Designing a minibinder against a Moheibacter DUF6438 protein

The target was a DUF6438 domain-containing protein from Moheibacter, possibly one domain of a longer chain.

Target sequence: MKRYVTLLIYMMTFGTFISCGTNKTNDSNAENKYKIERIEYFTSACFGTCPQFKIEIEKDRKAVYTAVRFNFSQDFDSQSPEGIFTGKINEQDYNLILKKLNDMDFPVLQDRYKVDYTDAQTGNLKITYNGGQVKSITDYGMRGTPELQEVYELFLELRESQDWVNK

Starting 89-residue binder: DKIEKIIEFKIEFSNGEIYDVTVDYEKSNIYELFKIYAKVNGEVVLEVIWMKVLGMPPFLQAEFPDEDYLEKITEEDIENLVEEIKKRV

Predicted starting complex, target first:
Amino acid sequence: MKRYVTLLIYMMTFGTFISCGTNKTNDSNAENKYKIERIEYFTSACFGTCPQFKIEIEKDRKAVYTAVRFNFSQDFDSQSPEGIFTGKINEQDYNLILKKLNDMDFPVLQDRYKVDYTDAQTGNLKITYNGGQVKSITDYGMRGTPELQEVYELFLELRESQDWVNK
Amino acid sequence: DKIEKIIEFKIEFSNGEIYDVTVDYEKSNIYELFKIYAKVNGEVVLEVIWMKVLGMPPFLQAEFPDEDYLEKITEEDIENLVEEIKKRV
Repeated sequence: MKRYVTLLIYMMTFGTFISCGTNKTNDSNAENKYKIERIEYFTSACFGTCPQFKIEIEKDRKAVYTAVRFNFSQDFDSQSPEGIFTGKINEQDYNLILKKLNDMDFPVLQDRYKVDYTDAQTGNLKITYNGGQVKSITDYGMRGTPELQEVYELFLELRESQDWVNK
Repeated sequence: DKIEKIIEFKIEFSNGEIYDVTVDYEKSNIYELFKIYAKVNGEVVLEVIWMKVLGMPPFLQAEFPDEDYLEKITEEDIENLVEEIKKRV
């Protein structure tokens, strides 16, 4: 008795990436290979209790954190459980995210990843770079690559590690 | 202030069959959520999450606990189901 699951994702962004032939310098300057201008990360609902949020980061590190569902930390029990927050990503965390994105050569990644199991959460990563080029990744199960998984974890940690102000 | 309610109704899909629908509905100042269960003879054959979050495009995820219904229920049936729920909230 085999149960098959088919996932229909309505939030697919249509994007075509033409950026090929990225020139690498001889120096270890991989963290500056792409000029990242905006990063958006958001997670889907799931049928369980998945943390559901969006974080949008501008190139000046200004950020918006939208806490949708299940984003509670016990350390924040005096704060609103959901809402829209503003802040500025600290320089160390921001530079780490940029370095990891550049090191993985994010423009050459697949636009879509999926796992075969059910009831998985989807991660959505959208990066604007090099004067308006866009890479969008939709990742059902958030298992796309080990490097992407590290970035997803960094975003999850940002919810609790920055000086967020309720808007 | 968060609104939560359960909505129940019957719907006919393009295959001519009648489904019993249960919706766990949530709405806040930030989001609107339909957790949708379509049943045949008490058995859930389709689960759908539809969600609209402020400042984001709508999200839809469908899963088939009974894979036989993947061939019987179309994307258009699911879109119509969501639109029908919007009329009832």

The site comprised the target's N-terminal strand, a sheet surface bearing Gln52, Lys54, Val68 and Arg69, and loops carrying Phe47, Ile84 and Asp119. All structures and binding effects described here were computed, and none was measured. Each variant was made by editing the best binder so far, the incumbent, and was compared with it.

1. Leucine 70 to isoleucine, with glutamate 79 to aspartate, was predicted to be harmless. Binder helix residue 70 lost its contact with target Thr6, and the shorter acid no longer hydrogen-bonded to target Tyr10. Neither contact seemed essential, and the starting design remained the incumbent.

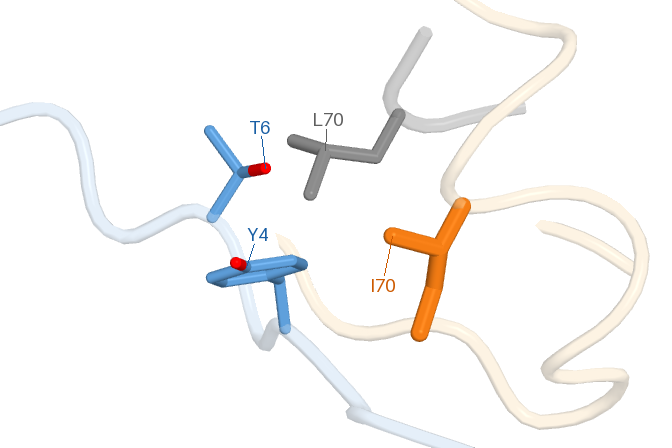
Leucine 70 to isoleucine near target Tyr4 and Thr6, with the old side chain gray, the new one orange and target residues blue. Throughout, dashed lines are the polar contacts of just the one model drawn; the discussion ignores those that don't recur across predictions.

2. Leucine 33 to arginine and glutamine 61 to serine together ranked worse, and the complex could not be modelled reliably. Binder Leu33 had rested against target Arg69, where another positive charge might be repelled. Binder Gln61 had only grazed the target, but the two effects could not be separated.

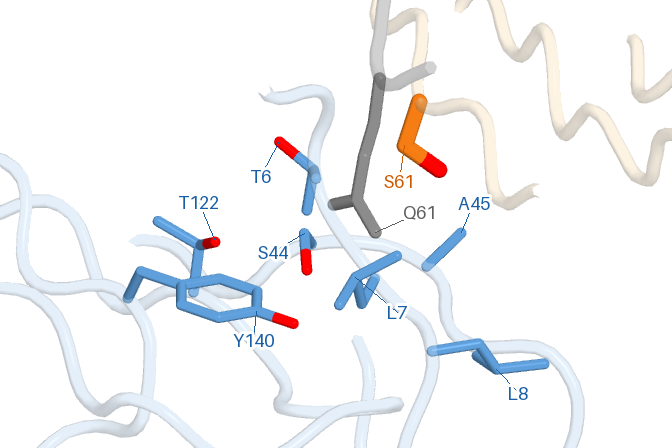
Glutamine 61 to serine, with target Leu7, Ser44, Thr122 and Tyr140.

3. Proline 65 to serine left the ranking unchanged and was not kept. This binder loop residue brushed target Arg3 before and Lys2 afterwards. Binder Leu60 gained a backbone hydrogen bond to target Leu8, without evident benefit.

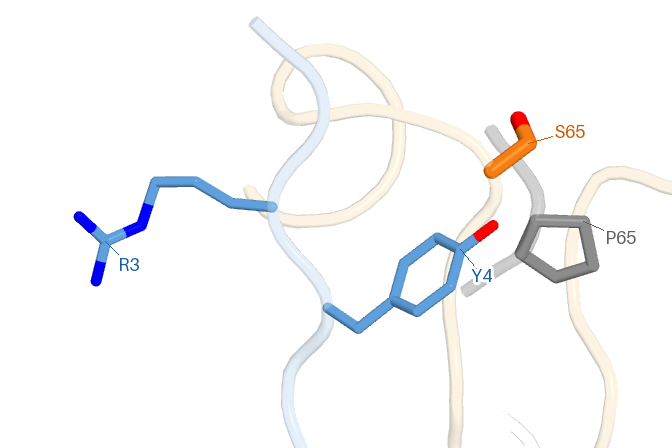
Proline 65 to serine beside target Arg3 and Tyr4.

4. Glutamate 26 to methionine, glutamate 47 to glutamine and glutamate 63 to serine scored level with the incumbent, which stayed. The binder gave up the salt bridge from Glu26 to target Arg69 and the hydrogen bonds from Glu63 to target Asp119 and Tyr140. It also shed the negative charges crowding Asp119, so losses and gains may have cancelled.

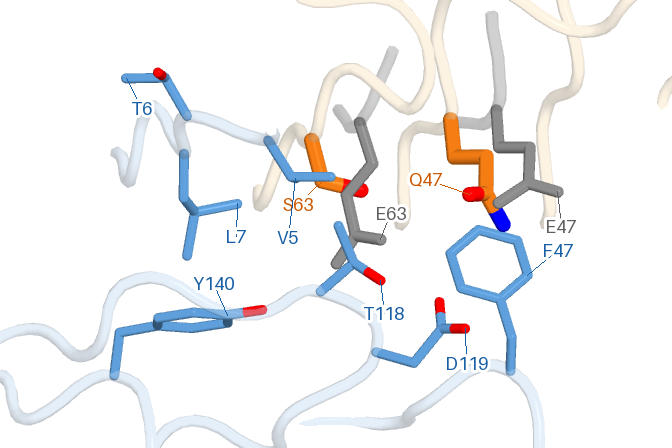
Glutamate 63 to serine and glutamate 47 to glutamine, with target Phe47, Asp119 and Tyr140.

5. Phenylalanine 59 to proline, with proline 65 to valine, came out far behind in the prediction, with no dependable binding mode. Binder Phe59 had touched target Ser44 from the fifth strand. Proline removes both the aromatic ring and a backbone hydrogen-bond donor, making it the likelier cause, although neither edit was tried alone.

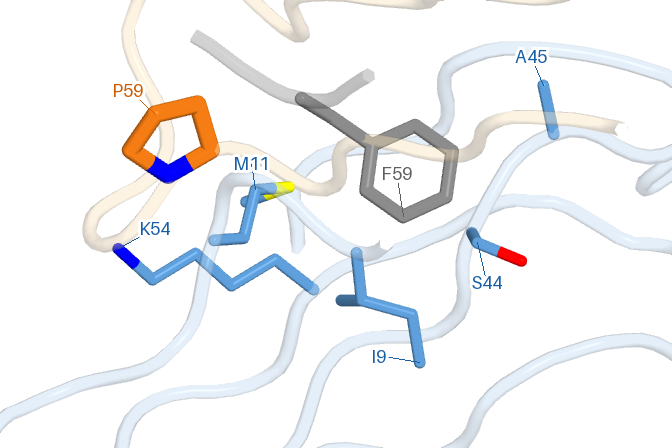
Phenylalanine 59 to proline, laid onto the earlier design's pose, with target Ile9, Met11 and Ser44.

6. Glutamate 47 to arginine was predicted to be helpful and gave a new incumbent. On the binder's fourth strand, the glutamate had lain against target Phe47, close to the like charge of target Asp119. Arginine kept the ring contact and formed a salt bridge with the aspartate, probably turning repulsion into attraction. Binder Gln61 also gained hydrogen bonds to target Ala120 and Thr122.

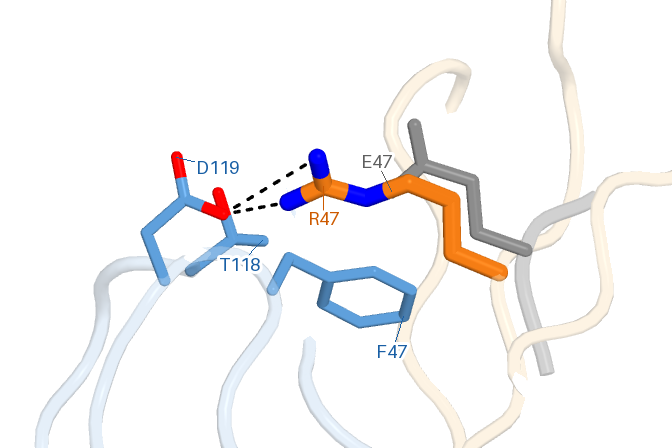
Glutamate 47 to arginine beside target Phe47, Thr118 and Asp119.

7. Lysine 35 to valine, phenylalanine 59 to leucine and glutamate 63 to phenylalanine ranked far worse, leaving the binder's placement uncertain. Binder Lys35 had contacted target Phe47, while binder Phe59 had lain among target Leu8, Phe42, Ser44 and Thr122. A phenylalanine at 63 could not keep the glutamate's hydrogen bonds to target Asp119 and Tyr140. Any of these changes might have mattered.

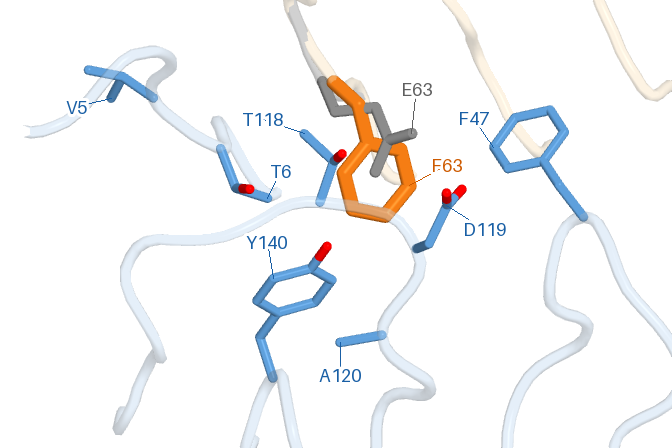
Glutamate 63 to phenylalanine, laid onto the earlier design's pose, with target Phe47, Asp119 and Tyr140.

8. Glutamate 4 to methionine, methionine 56 to glutamate and proline 65 to serine scored above the incumbent, and all were carried forward. In a binder loop, Glu56 retained the methionine's contacts with target Phe42 and Lys54 and added a salt bridge to that lysine. This was the most plausible source of the gain, since binder positions 4 and 65 hardly reached the target, but it was not isolated.

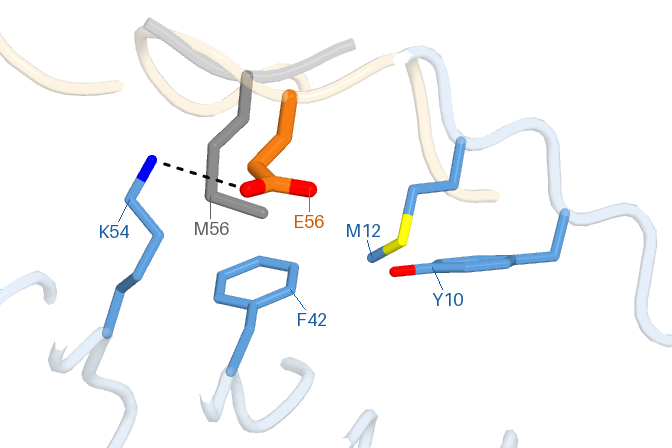
Methionine 56 to glutamate, with target Phe42 and Lys54.

9. Glutamate 26 to aspartate, valine 53 to alanine and leucine 70 to phenylalanine were predicted to be very harmful together. Binder Asp26 still paired with target Arg69, but Ala53 lost the valine's hydrophobic contacts with target Phe42 and Val68. Binder residue 70 shifted from target Val5 to Thor6's side of the strand. Lost packing at 53 or misplaced bulk at 70 could explain the drop.

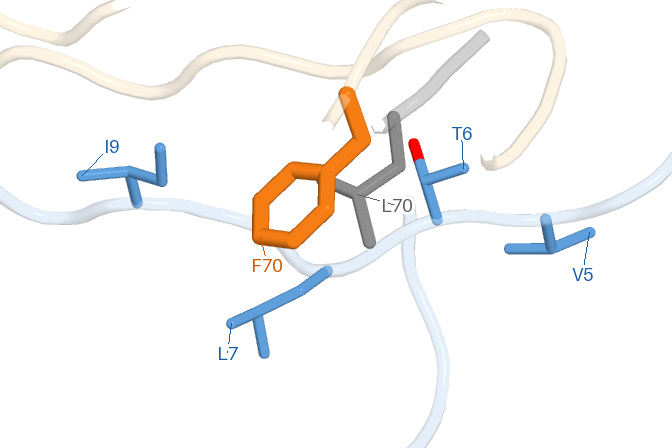
Leucine 70 to phenylalanine near target Val5, Thr6 and Leu7.

10. With isoleucine 30 to leucine, the variant scored below the incumbent. This binder loop residue kept target Ile84, lost Gly83 and reached Thr66, Val68 and Glu82. Meanwhile, binder Val53 and Glu56 lost touch with target Phe42, suggesting that the different branching disturbed the fit further along the interface.

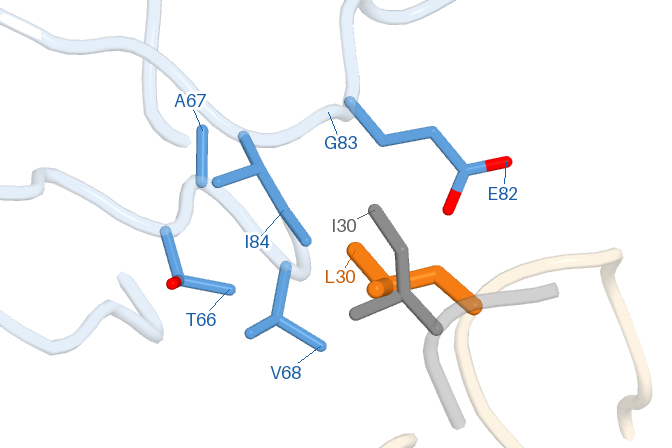
Isoleucine 30 to leucine among target Thr66, Val68, Glu82, Gly83 and Ile84.

11. Methionine 51 to asparagine and leucine 70 to methionine came out far ahead in the prediction, and both entered the incumbent. On the binder's fourth strand, Met51 had leaned against target Gln52 and Arg69, whereas Asn51 hydrogen-bonded to Gln52. A small amide plausibly suited those polar neighbours better. Binder Met70 preserved the contact with target Val5, and its share of the gain was unknown.

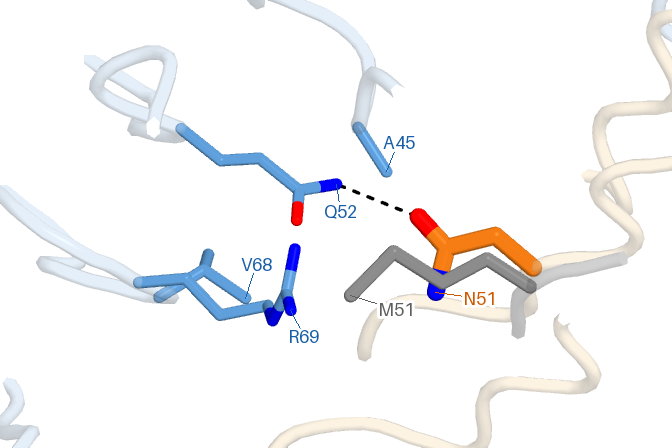
Methionine 51 to asparagine, with target Gln52 and Arg69.

12. The variant combining tyrosine 37 to methionine, methionine 70 to phenylalanine and glutamate 75 to tyrosine ranked far worse. Binder Met37 still met target Phe47, though without an aromatic ring. Binder Phe70 made no lasting contact, losing target Val5, and residue 75 moved from target Leu8 to Tyr10. Phenylalanine at 70 had again accompanied a large loss, again alongside other edits.

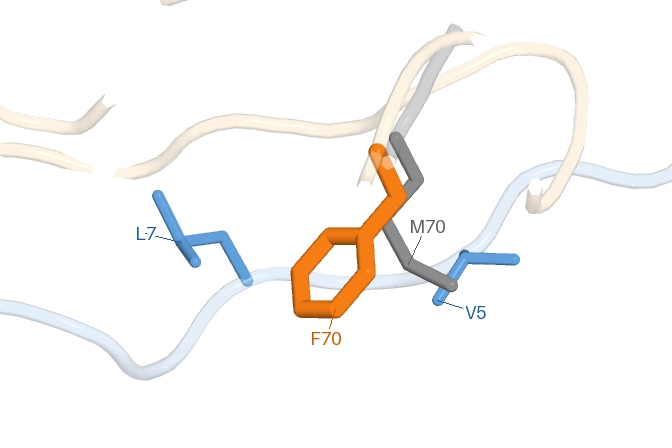
Methionine 70 to phenylalanine near target Val5 and Leu7.

13. Valine 53 to leucine, phenylalanine 64 to tyrosine and methionine 70 to glutamate scored far below the incumbent. Binder Leu53 kept target Val68 but lost Phe42. Binder Tyr64 lost the backbone hydrogen bond to target Val5 and only skimmed Leu7, while binder Glu70 put a charge against Val5. Polar groups may have been poorly suited to this hydrophobic target strand.

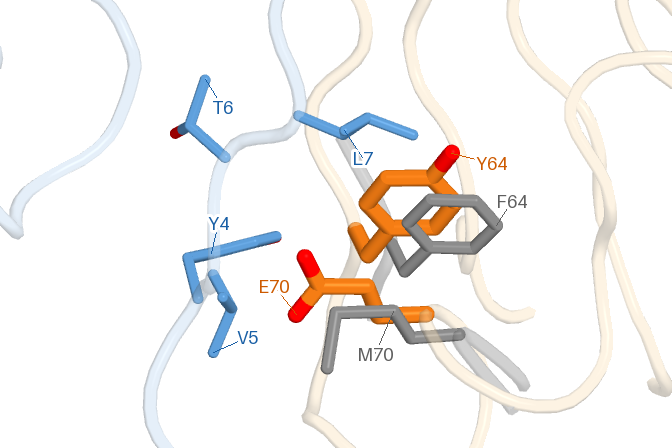
Phenylalanine 64 to tyrosine and methionine 70 to glutamate, with target Val5 and Leu7.

14. Arginine 47 to lysine, alanine 62 to valine and phenylalanine 64 to leucine were predicted to be harmless, and the incumbent stood. Binder Lys47 preserved both the contact with target Phe47 and the salt bridge to Asp119. Binder residues 62 and 64 lost their backbone hydrogen bonds to the target's N-terminal strand, and the contacts did not explain why this cost so little.

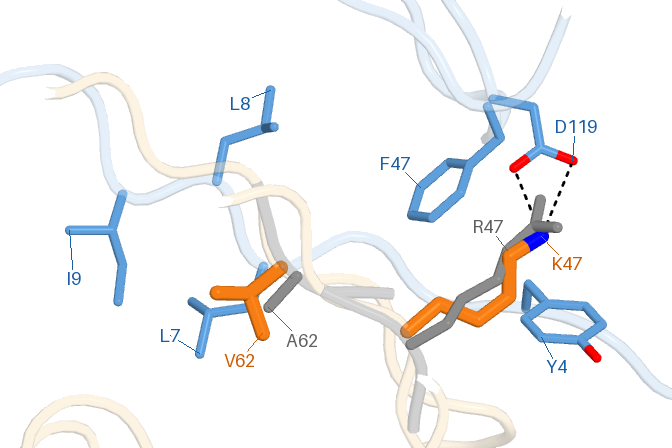
Arginine 47 to lysine and alanine 62 to valine, with target Leu7, Leu8, Phe47 and Asp119.

15. Arginine 47 to lysine, this time with methionine 70 to alanine, ranked worse. Binder Lys47 again paired with target Asp119, but Ala70 no longer reached target Val5. Backbone-mediated hydrogen bonds to target Phe47 and Lys54 also disappeared. Since the lysine had been tolerated in the previous variant, the alanine was the likelier cause.

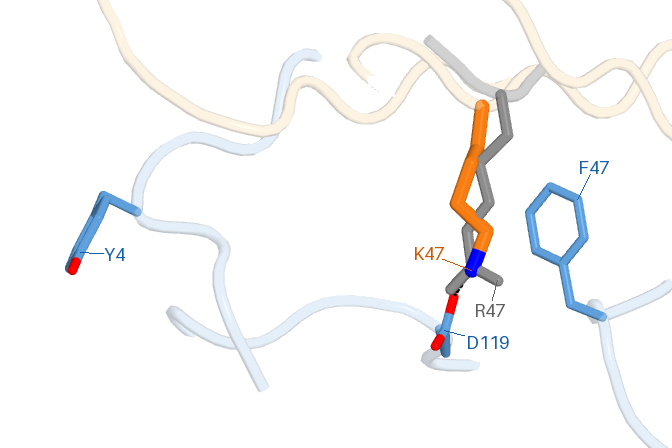
Arginine 47 to lysine beside target Phe47 and Asp119.

16. Isoleucine 49 to glutamate, with leucine 54 to tyrosine, was predicted to be strongly harmful. Binder Ile49 had covered target Ala45, Cys46 and Phe47; the glutamate kept only Ala45, hydrogen-bonding to its backbone. That was probably a poor exchange on a nonpolar patch. Binder Tyr54 also touched target Ile84 and lost the backbone hydrogen bond to target Lys54.

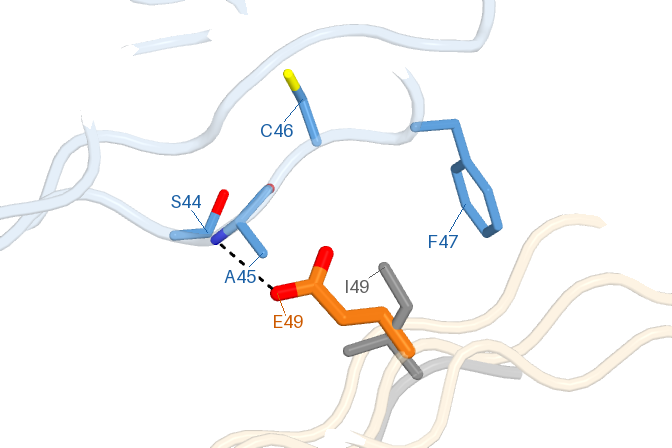
Isoleucine 49 to glutamate against target Ala45, Cys46 and Phe47.

17. Glutamate 26 to tyrosine, isoleucine 30 to leucine and lysine 35 to arginine came out far behind in the prediction. Binder Tyr26 lost the salt bridge to target Arg69, while binder Arg35 kept a like charge near it and lost the hydrogen bond to target Phe47's backbone. Binder Leu30, already unfavorable alone, again lost target Gly83.

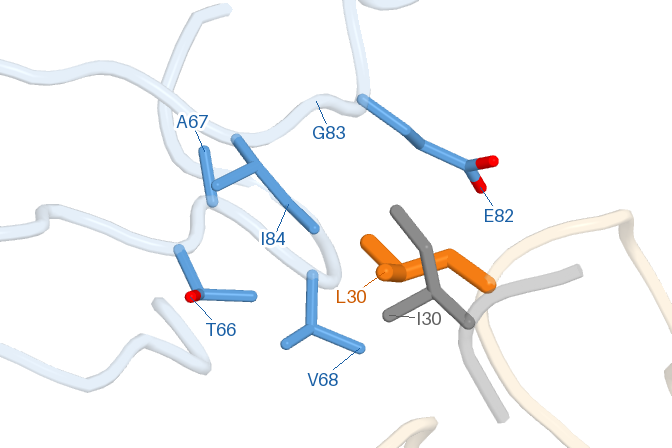
Isoleucine 30 to leucine near target Glu82, Gly83 and Ile84.

The overall best was variant 11, which ranked far better than the start and had a confidently predicted interface. It carried glutamate 4 to methionine, glutamate 47 to arginine, methionine 51 to asparagine, methionine 56 to glutamate, proline 65 to serine and leucine 70 to methionine.

Final sequence: DKIMKIIEFKIEFSNGEIYDVTVDYEKSNIYELFKIYAKVNGEVVLRVIWNKVLGEPPFLQAEFSDEDYMEKITEEDIENLVEEIKKRV

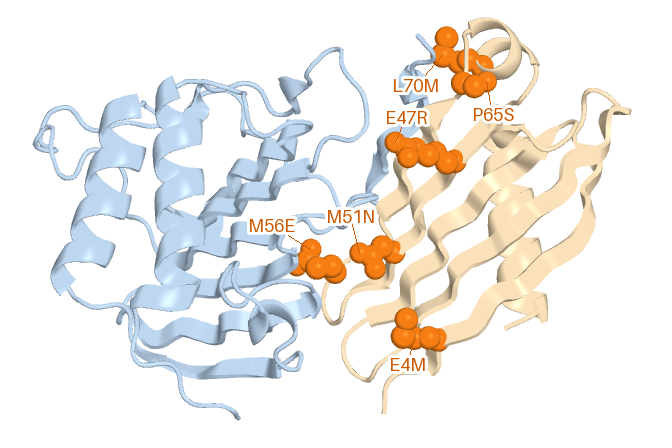
The final complex, with the target pale blue, the binder pale orange and side chains that differ from the start as orange spheres.

The predictions favored matching the target's polar groups: a positive residue at binder position 47 for target Asp119, an acid at 56 for target Lys54 and a small amide at 51 for target Gln52. Of these, only arginine 47 was tested alone. They also favored keeping closely fitting hydrophobic side chains, with binder Ile30 by target Ile84, Ile49 on target Ala45 to Phe47, and Val53 against target Phe42 and Val68. Binder Phe59 and its strand lay along the target's hydrophobic N-terminal segment, with Met70 against target Val5.

Leucine at binder position 30 was disfavored by itself. On weaker evidence from combined edits, the predictions argued against resizing Val53, replacing Phe59, putting a charge at 49, adding positive charge beside target Arg69, and using phenylalanine, glutamate or alanine at 70.